Target, a caspase family protein from Methanothrix: MIKNRYAILIASSTYQDSNLDCLVGPENDVDGLDEILKSLDYGKFSETHVLKNENRYSVLERIDEVFGKVSKDDLVLIYYSGHGKQDGNGKLYLTTKDTKINLLKSTSIPLDIIKIMIEPTFRSYASIS

Starting nanobody, numbered sequentially along the chain: QVQLVETGGGLVQAGGSLRLSCAASGNIFVILLMGWYRQAPGKQRELVAAIRLAGRTKYADSVQGRFTISRDNAKNAVYLQMNSLTPEDTAVYFCNAIVLPDGSDDPLQDYWGQGTQVTVSS

Structure prediction before any mutation:
């Protein structure tokens, strides 16, 4: 059924922008989940990737690394603990340490991009004429 | 606005090598996928090679082992090293990129270069 299980556990608790409050809890949330995932007798995770207070580029690069090697029969868990924000159109963004709240769209990770990274097909984009 | 510029095409004898380069410029935060497609006269455009943000590659079966794709994320550039060329490799080669723009309202889009001719003589 499911061959391999991968987890990407993201904690954003400290922020460069003073308008984004630092959080108590995100690092403990991901550490706790990581411990649980490593201790499973059944459904063991092949890899867990714990990202604490990483910048936007590093988070995207790690997500791409994992999705680049998974197959259709694999499972990827993405867990985020931090400030989740919506823009005026209701789109969701995951904030990172380098997010500026007044530039949310250009300094955060849009949740929609993760969907594209899950379903990359080179040929679907090659059909554009 | 993103532009892709290919260089490195030309005429080469069979068994020879060429290196294609593609540089992306414009409103770019990150390029999620870069690749090379080719189109010979009377044929459909086909994928040659692609490379993801984190470096994982994919190749067409016909070029596996002969071509190597690489990228320089700092320069927003992709390269195709083409070795052991045959006349069957003759085509226009197009650079392609899927770009996440550095702007709040810009959509995720495919961009294409203008193409560069590769001609392999026997």
């Amino acid at each position: 059924m499911i061959k391999n299980r991968y987890a990407i556990l993201i904690a954003s608790s400290t922020y460069q922008d003073s308008n984004l409050d630092c959080l108590v809890g995100p690092e403990n949330d991901v550490d706790g989940l990581d411990e649980i995932l490593k201790s499973l007798d059944y459904g063991k995770f092949s890899e867990t990737h714990v990202l604490k207070n990483e910048n936007r580029y590093s988070v995207l690069e790690r997500i791409d690394e994992v999705f680049g090697k998974v197959s259709k029969d694999d499972l990827v868990l993405i867990y985020y603990s931090g400030h989740g924000k919506q823009d005026g159109n209701g789109k969701l963004y995951l904030t990172t340490k380098d997010t500026k709240i007044n530039l949310l769209k250009s300094t955060s990770i849009p949740l929609d991009i993760i969907k594209i990274m899950i379903e990359p097909t080179f040929r679907s984009y090659a059909s554009i004429s | 606005q993103v532009q892709l510029v290919e260089t490195g095409g030309g005429l080469v004898q069979a068994g020879g090598s060429l290196r294609l380069s593609c540089a992306a410029s414009g409103n770019i935060f990150v390029i999620l996928l870069m690749g090379w497609y080719r189109q010979a006269p009377g044929k459909q455009r086909e994928l040659v090679a692609a490379i993801r943000l984190a470096g994982r590659t994919k190749y067409a079966d016909s070029v596996q082992g002969r071509f190597t794709i690489s990228r320089d994320n700092a320069k927003n550039a992709v390269y195709l090293q083409m070795n052991s060329l045959t006349p069957e490799d003759t085509a226009v080669y197009f650079c392609n990129a899927i770009v996440l723009p550095d702007g709040s309202d810009d959509p995720l889009q495919d961009y294409w270069g203008q193409g560069t001719q590769v001609t392999v003589s026997s």

Every effect reported here reflects a computed assessment of a predicted structure, so neither structures nor outcomes were measured.

## Variant 1: positions 53 and 108

Changing binder Leu53 to His and Leu108 to Val ranked far worse than the starting design, which remained the template. Leu53 in CDR2 had rested against target Tyr57, Leu60, Glu61 and Asp64, and Leu108 in CDR3 against target Ile116. The variant could not be placed reliably. Reduced hydrophobic contact was a possible cause, but neither substitution could be singled out.

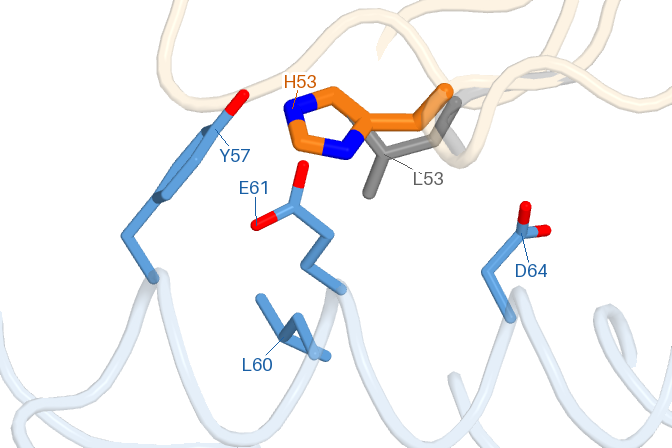
Leu53 to His, overlaid on the template pose, with the old side chain gray, the new one orange, and target Tyr57, Leu60, Glu61 and Asp64 blue. These views use one predicted model apiece and draw its polar contacts as dashes; the text follows the consensus of the predictions, so the two can differ.

## Variant 2: positions 53 and 54

Leu53 to Ile with Ala54 to Gly underperformed badly in silico. Both original residues had hydrogen-bonded to target Asp64 through their backbones, and no dependable pose emerged after the change. A β-branched residue beside a flexible glycine may have unsettled this turn.

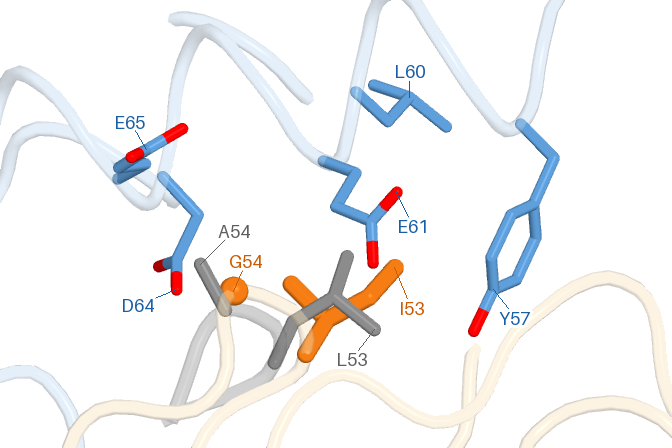
Leu53 to Ile and Ala54 to Gly beside target Tyr57, Glu61, Asp64 and Glu65.

## Variant 3: position 54

Ala54 to Ser alone was computed to be strongly unfavorable. The alanine had sat against target Asp64 and Glu65, whereas the serine variant had no reliable placement. This suggested that the spot against the acidic helix could not accommodate even an added hydroxyl.

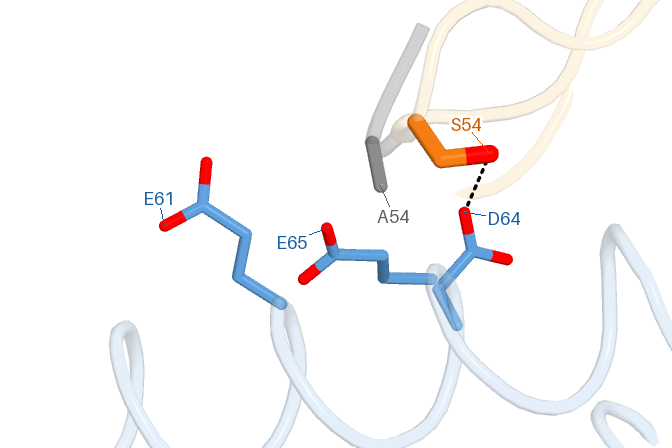
Ala54 to Ser near target Glu61, Asp64 and Glu65.

## Variant 4: position 53

Leu53 to Arg ranked about level with the template and was not kept. In a shifted pose, arginine traded the leucine's contacts for a hydrogen bond to target Tyr57 and a salt bridge to target Glu61. The polar gains apparently balanced the lost packing.

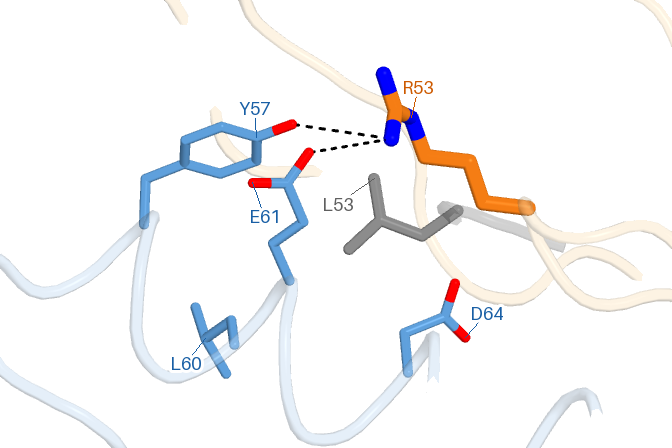
Leu53 to Arg with target Tyr57, Leu60, Glu61 and Asp64.

## Variant 5: positions 35 and 56

Binder Gly35 to Ala with Arg56 to Thr ranked far better and became the template. Position 35 made no lasting target contact in either form. Binder Arg56 had touched target Gly68 and Lys69 and hydrogen-bonded to the Gly68 backbone, while threonine simply lay against Gly68.

Nearby, binder Arg52 gained hydrogen bonds to the backbone of target Glu119 and Pro120, and binder Leu32 reached target Phe122. Removing a positive charge beside Lys69 may have helped, or alanine may have steadied the nanobody, but the substitutions were not tested separately.

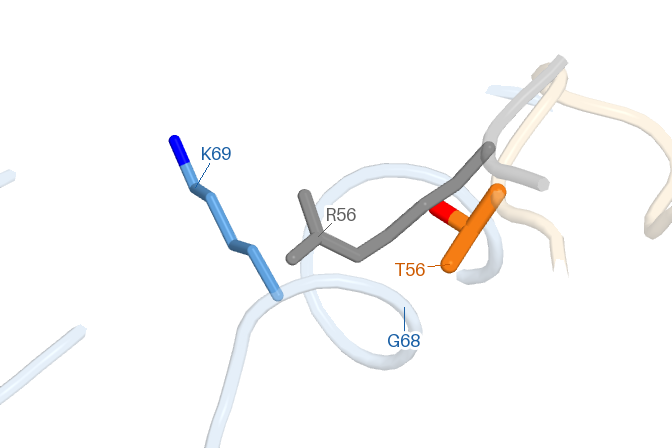
Binder Arg56 to Thr beside target Gly68 and Lys69.

## Variant 6: positions 32 and 98

Leu32 to Phe with Ile98 to Glu greatly underperformed the new template in silico. Both original side chains had contacted target Phe122, with Ile98 also meeting target Tyr125. No trustworthy pose was obtained, perhaps because extra bulk or a negative charge fitted this aromatic patch poorly.

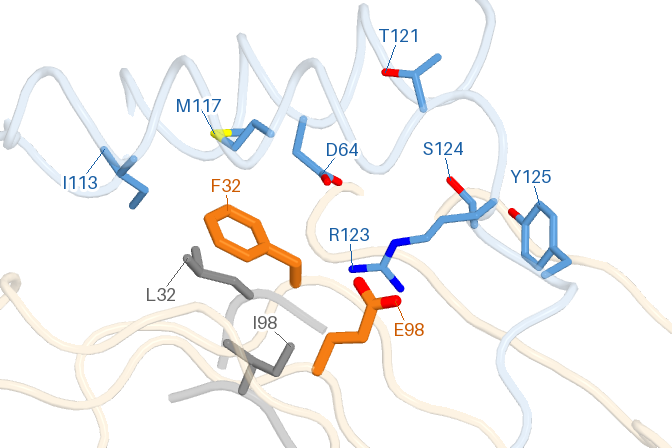
Leu32 to Phe and Ile98 to Glu among target Ile113, Met117, Arg123 and Tyr125.

## Variant 7: positions 52 and 105

The pairing of Arg52 to Lys and Asp105 to Gln was computed to be highly unfavorable. Arg52 had formed a salt bridge with target Asp64 and hydrogen bonds to the backbone of target Met117, Glu119 and Pro120. Asp105 had only grazed target Lys105. The variant's placement was uncertain. Lysine keeps the charge but lacks arginine's broad array of hydrogen-bond donors, making it the likelier, though unproven, cause.

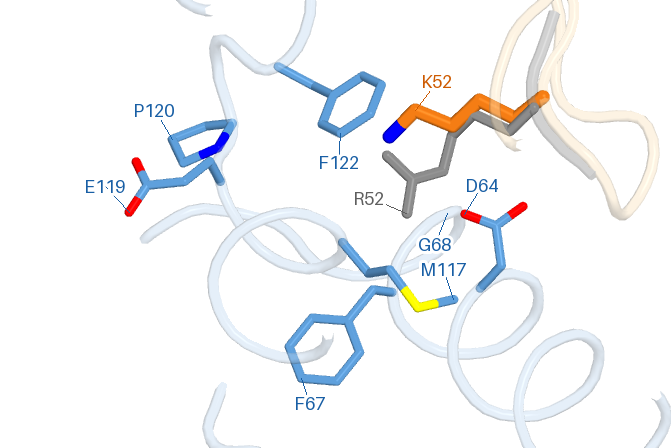
Arg52 to Lys with target Asp64, Met117, Glu119 and Pro120.

## Variant 8: position 33

Leu33 to Arg ranked worse. This CDR1 leucine had leaned on target Thr121 and Phe122, whereas arginine only brushed target Arg123 and Ala126. Binder Leu32 also lost Phe122, and binder Arg52 lost its bonds to target Glu119 and Pro120. Nonpolar contact here seemed to support the neighboring interactions.

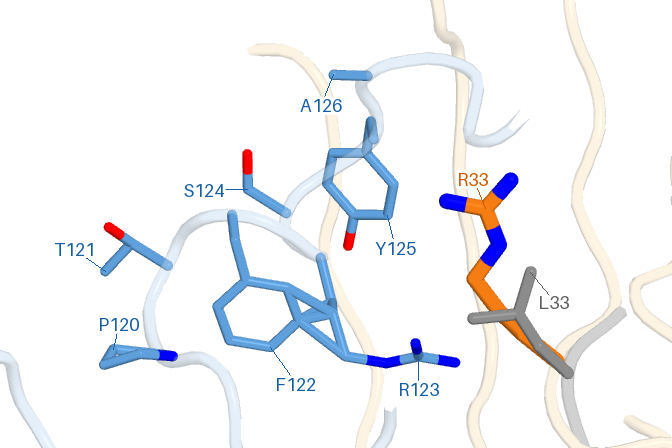
Leu33 to Arg near target Thr121, Phe122, Arg123 and Ala126.

## Variant 9: positions 54 and 108

With Ala54 to Pro and Leu108 to Lys, the design ranked far worse. Ala54 had bonded to target Asp64, and Leu108 had nestled among target Ile113, Ile116 and Tyr125. No reliable complex was predicted. Proline lacks a backbone NH to donate, and lysine brings charge to a nonpolar surface, so either could have been responsible.

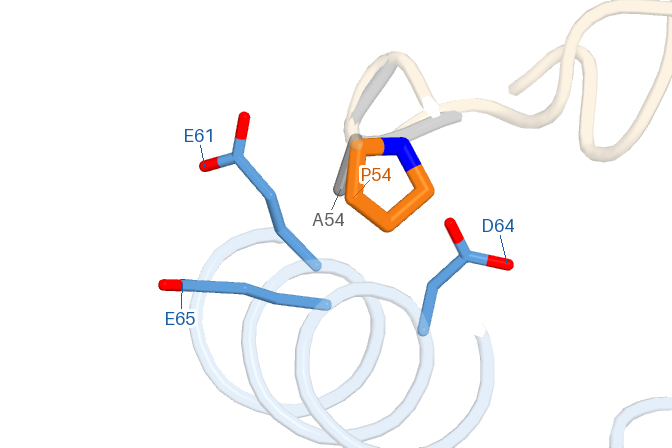
Ala54 to Pro, overlaid on the template pose, with target Glu61, Asp64 and Glu65.

## Variant 10: positions 30 and 109

Val30 to Ile with Gln109 to Asn underperformed by a wide margin in silico. Position 30 kept its contact with target Tyr57, but position 109 lost its backbone hydrogen bond to target Tyr125. Binder Leu53 also came away from target Tyr57 and Leu60. Crowding by isoleucine and the missing bond were both plausible explanations.

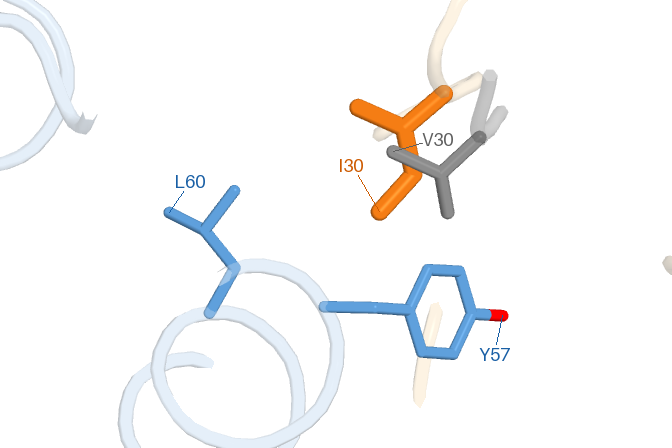
Val30 to Ile beside target Tyr57 and Leu60.

## Variant 11: positions 98, 100 and 110

Together, Ile98 to Tyr, Leu100 to Tyr and Asp110 to Glu were computed to be favorable, and all three entered the template. As the pose shifted, position 100 moved from target Arg56 and Ile113 to target Pro110, Ile113 and Ile116. Tyr98 retained target Phe122 but not Tyr125, and Glu110 made no persistent contact where aspartate had made only faint ones. Binder Phe29 gained target Leu60 and Ile113. Better coverage of the hydrophobic surface may have explained the joint gain.

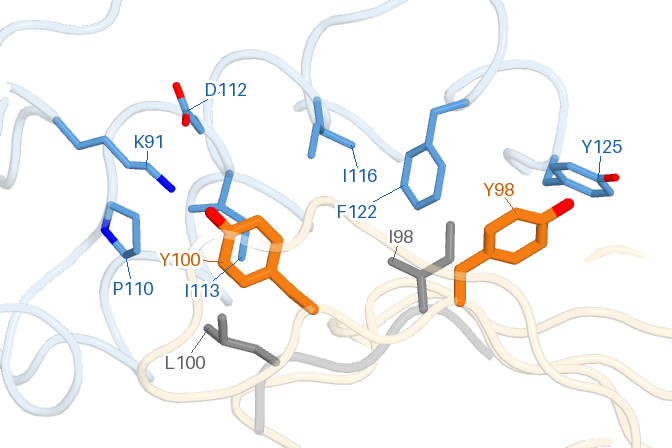
Leu100 to Tyr and Ile98 to Tyr with target Pro110, Ile113, Ile116 and Phe122.

## Variant 12: position 100

Tyr100 to Trp outperformed the template in silico and replaced it. With another shift in pose, tryptophan kept target Pro110 and Ile113, gave up Ile116, and reached target Arg56 and Leu60. Binder Arg52 regained a hydrogen bond to the target Met117 backbone, lost in the previous step. The larger ring appeared better able to span the two helices.

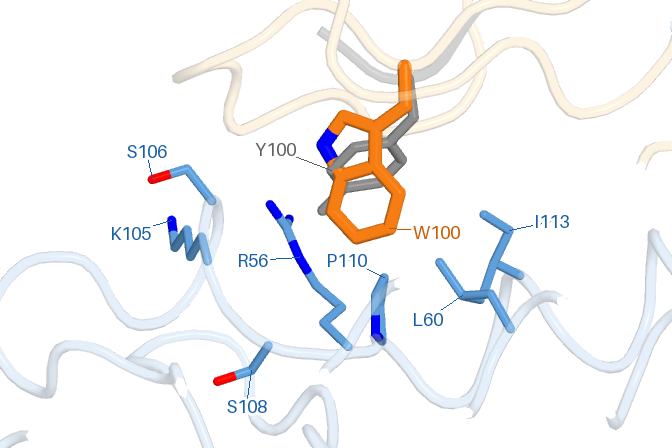
Tyr100 to Trp, with the old binder overlaid on the new pose, near target Arg56, Leu60, Pro110 and Ile113.

## Variant 13: position 98

Tyr98 to Phe was computed to be essentially neutral, so tyrosine stayed. Both rings met target Phe122, and phenylalanine also touched target Arg123. The hydroxyl therefore seemed to contribute little.

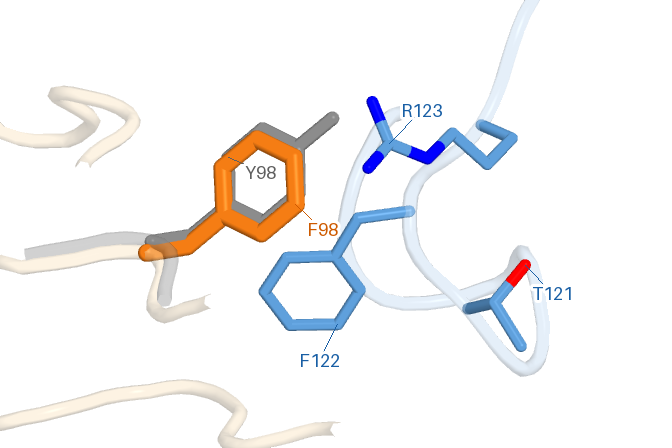
Tyr98 to Phe beside target Thr121, Phe122 and Arg123.

## Variant 14: position 100

Trp100 to Gln ranked far worse. Of the tryptophan's partners, glutamine held only target Ile113. The pose moved, separating binder Phe29 from target Tyr57 and binder Leu33 from target Thr121. A slim polar side chain probably could not replace the ring's broad surface.

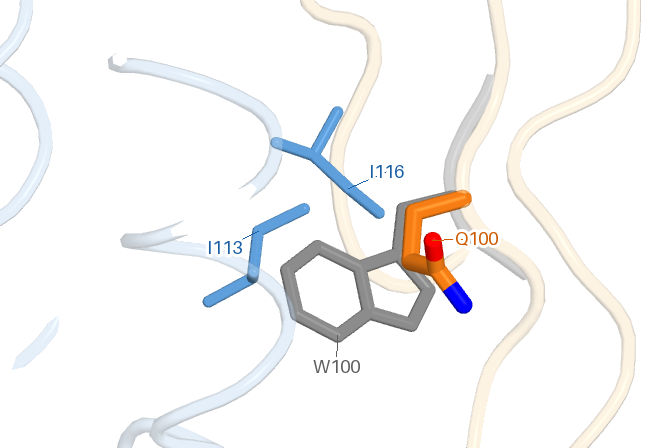
Trp100 to Gln, with the old binder overlaid on the new pose, near target Ile113 and Ile116.

## Variant 15: positions 52 and 100

Combining Arg52 to Phe with Trp100 to Asp was computed to be very unfavorable. No credible pose remained to inspect. Phenylalanine cannot reproduce arginine's polar bonds to target Asp64 and the nearby backbone, and aspartate is a poor match for target Leu60 and Ile113, so both may have contributed.

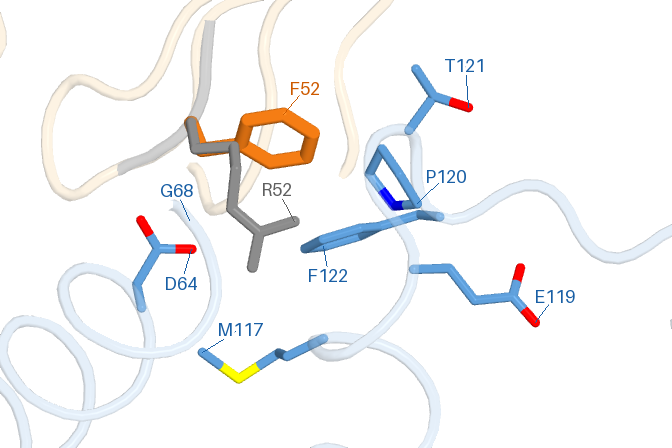
Arg52 to Phe, overlaid on the template pose, with target Asp64, Met117, Glu119 and Pro120.

## Variant 16: positions 33, 98 and 100

The variant carrying Leu33 to Arg, Tyr98 to Gly and Trp100 to Leu underperformed severely in silico. Its position on the target was unresolved. Leu33 and Tyr98 had both contacted target Phe122, and Trp100 had bridged target Leu60 and Ile113. Arg33 had already been unfavorable alone, and removing two aromatic rings may have compounded the loss.

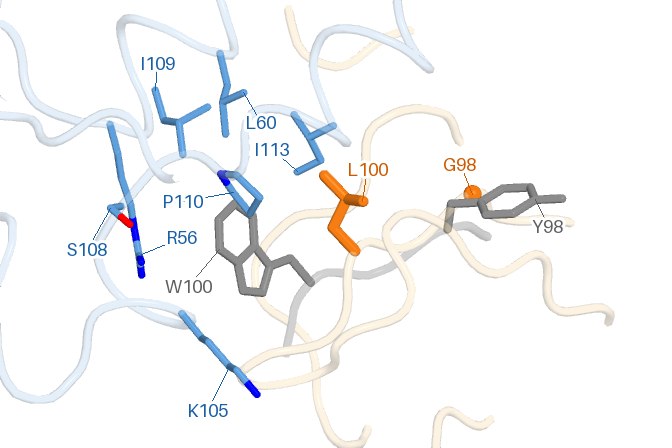
Trp100 to Leu and Tyr98 to Gly with target Arg56, Leu60, Pro110 and Ile113.

## Variant 17: position 52

Arg52 to Tyr ranked far worse. Tyrosine lay against target Asp64, Phe67, Gly68 and Met117, but the salt bridge and backbone hydrogen bonds disappeared. In the altered pose, binder Leu32 and Tyr98 left target Phe122, and binder Trp100 left target Ile113. Filling this site was apparently no substitute for satisfying its polar groups.

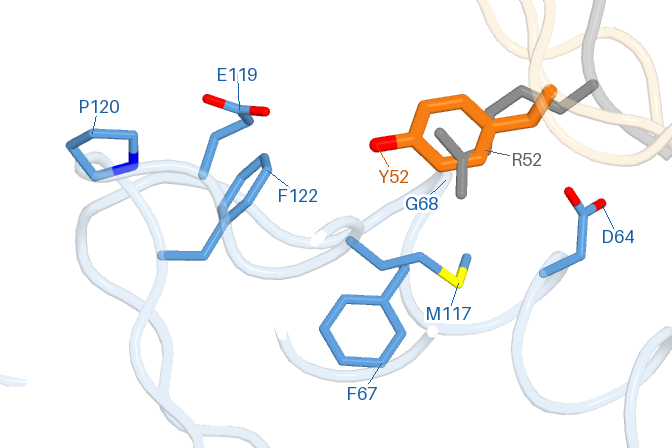
Arg52 to Tyr among target Asp64, Phe67, Gly68 and Met117.

## Best design

Variant 12 was the best overall, ranking far better than the start with a confidently predicted interface. It carried Gly35 to Ala, Arg56 to Thr, Ile98 to Tyr, Leu100 to Trp and Asp110 to Glu.

Final sequence: QVQLVETGGGLVQAGGSLRLSCAASGNIFVILLMAWYRQAPGKQRELVAAIRLAGTTKYADSVQGRFTISRDNAKNAVYLQMNSLTPEDTAVYFCNAYVWPDGSDDPLQEYWGQGTQVTVSS

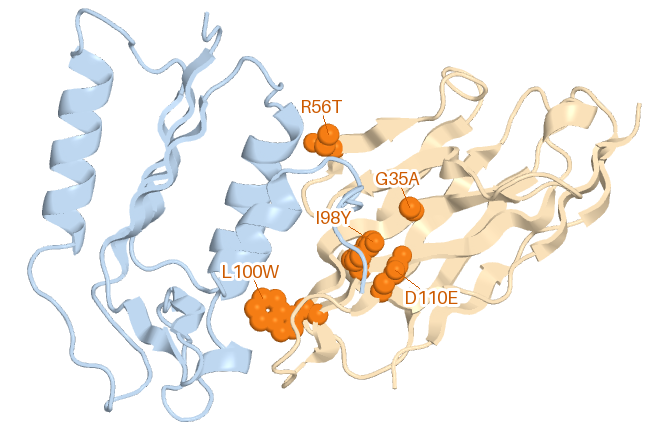
The final complex, with the target pale blue, the binder pale orange, and side chains that differ from the start as orange spheres.

## What the predictions favored

The predictions favored a polar anchor flanked by hydrophobic contacts. The anchor was binder Arg52, linking target Asp64 to the backbone of Met117, Glu119 and Pro120. Beside it, alanine was preferred at binder position 54, while position 53 accepted leucine or arginine. Ala35 and Thr56 were favored as a pair.

Binder position 100 did best with a large aromatic ring, tryptophan, across target Arg56, Leu60, Pro110 and Ile113. Target Phe122 was covered by binder Leu32, Leu33, Leu108 and either tyrosine or phenylalanine at 98, while binder Phe29 and Val30 covered target Tyr57. In the final model, binder Tyr37 and Glu110 also made polar contacts with target Arg123, though their individual value was untested.

Single substitutions argued for avoiding tyrosine at 52, serine at 54, arginine at 33 and glutamine at 100. Combined substitutions warned, less conclusively, against other replacements for Arg52, glycine or proline at 54, and charged side chains at 98, 100 or 108, where the target presented a largely nonpolar surface.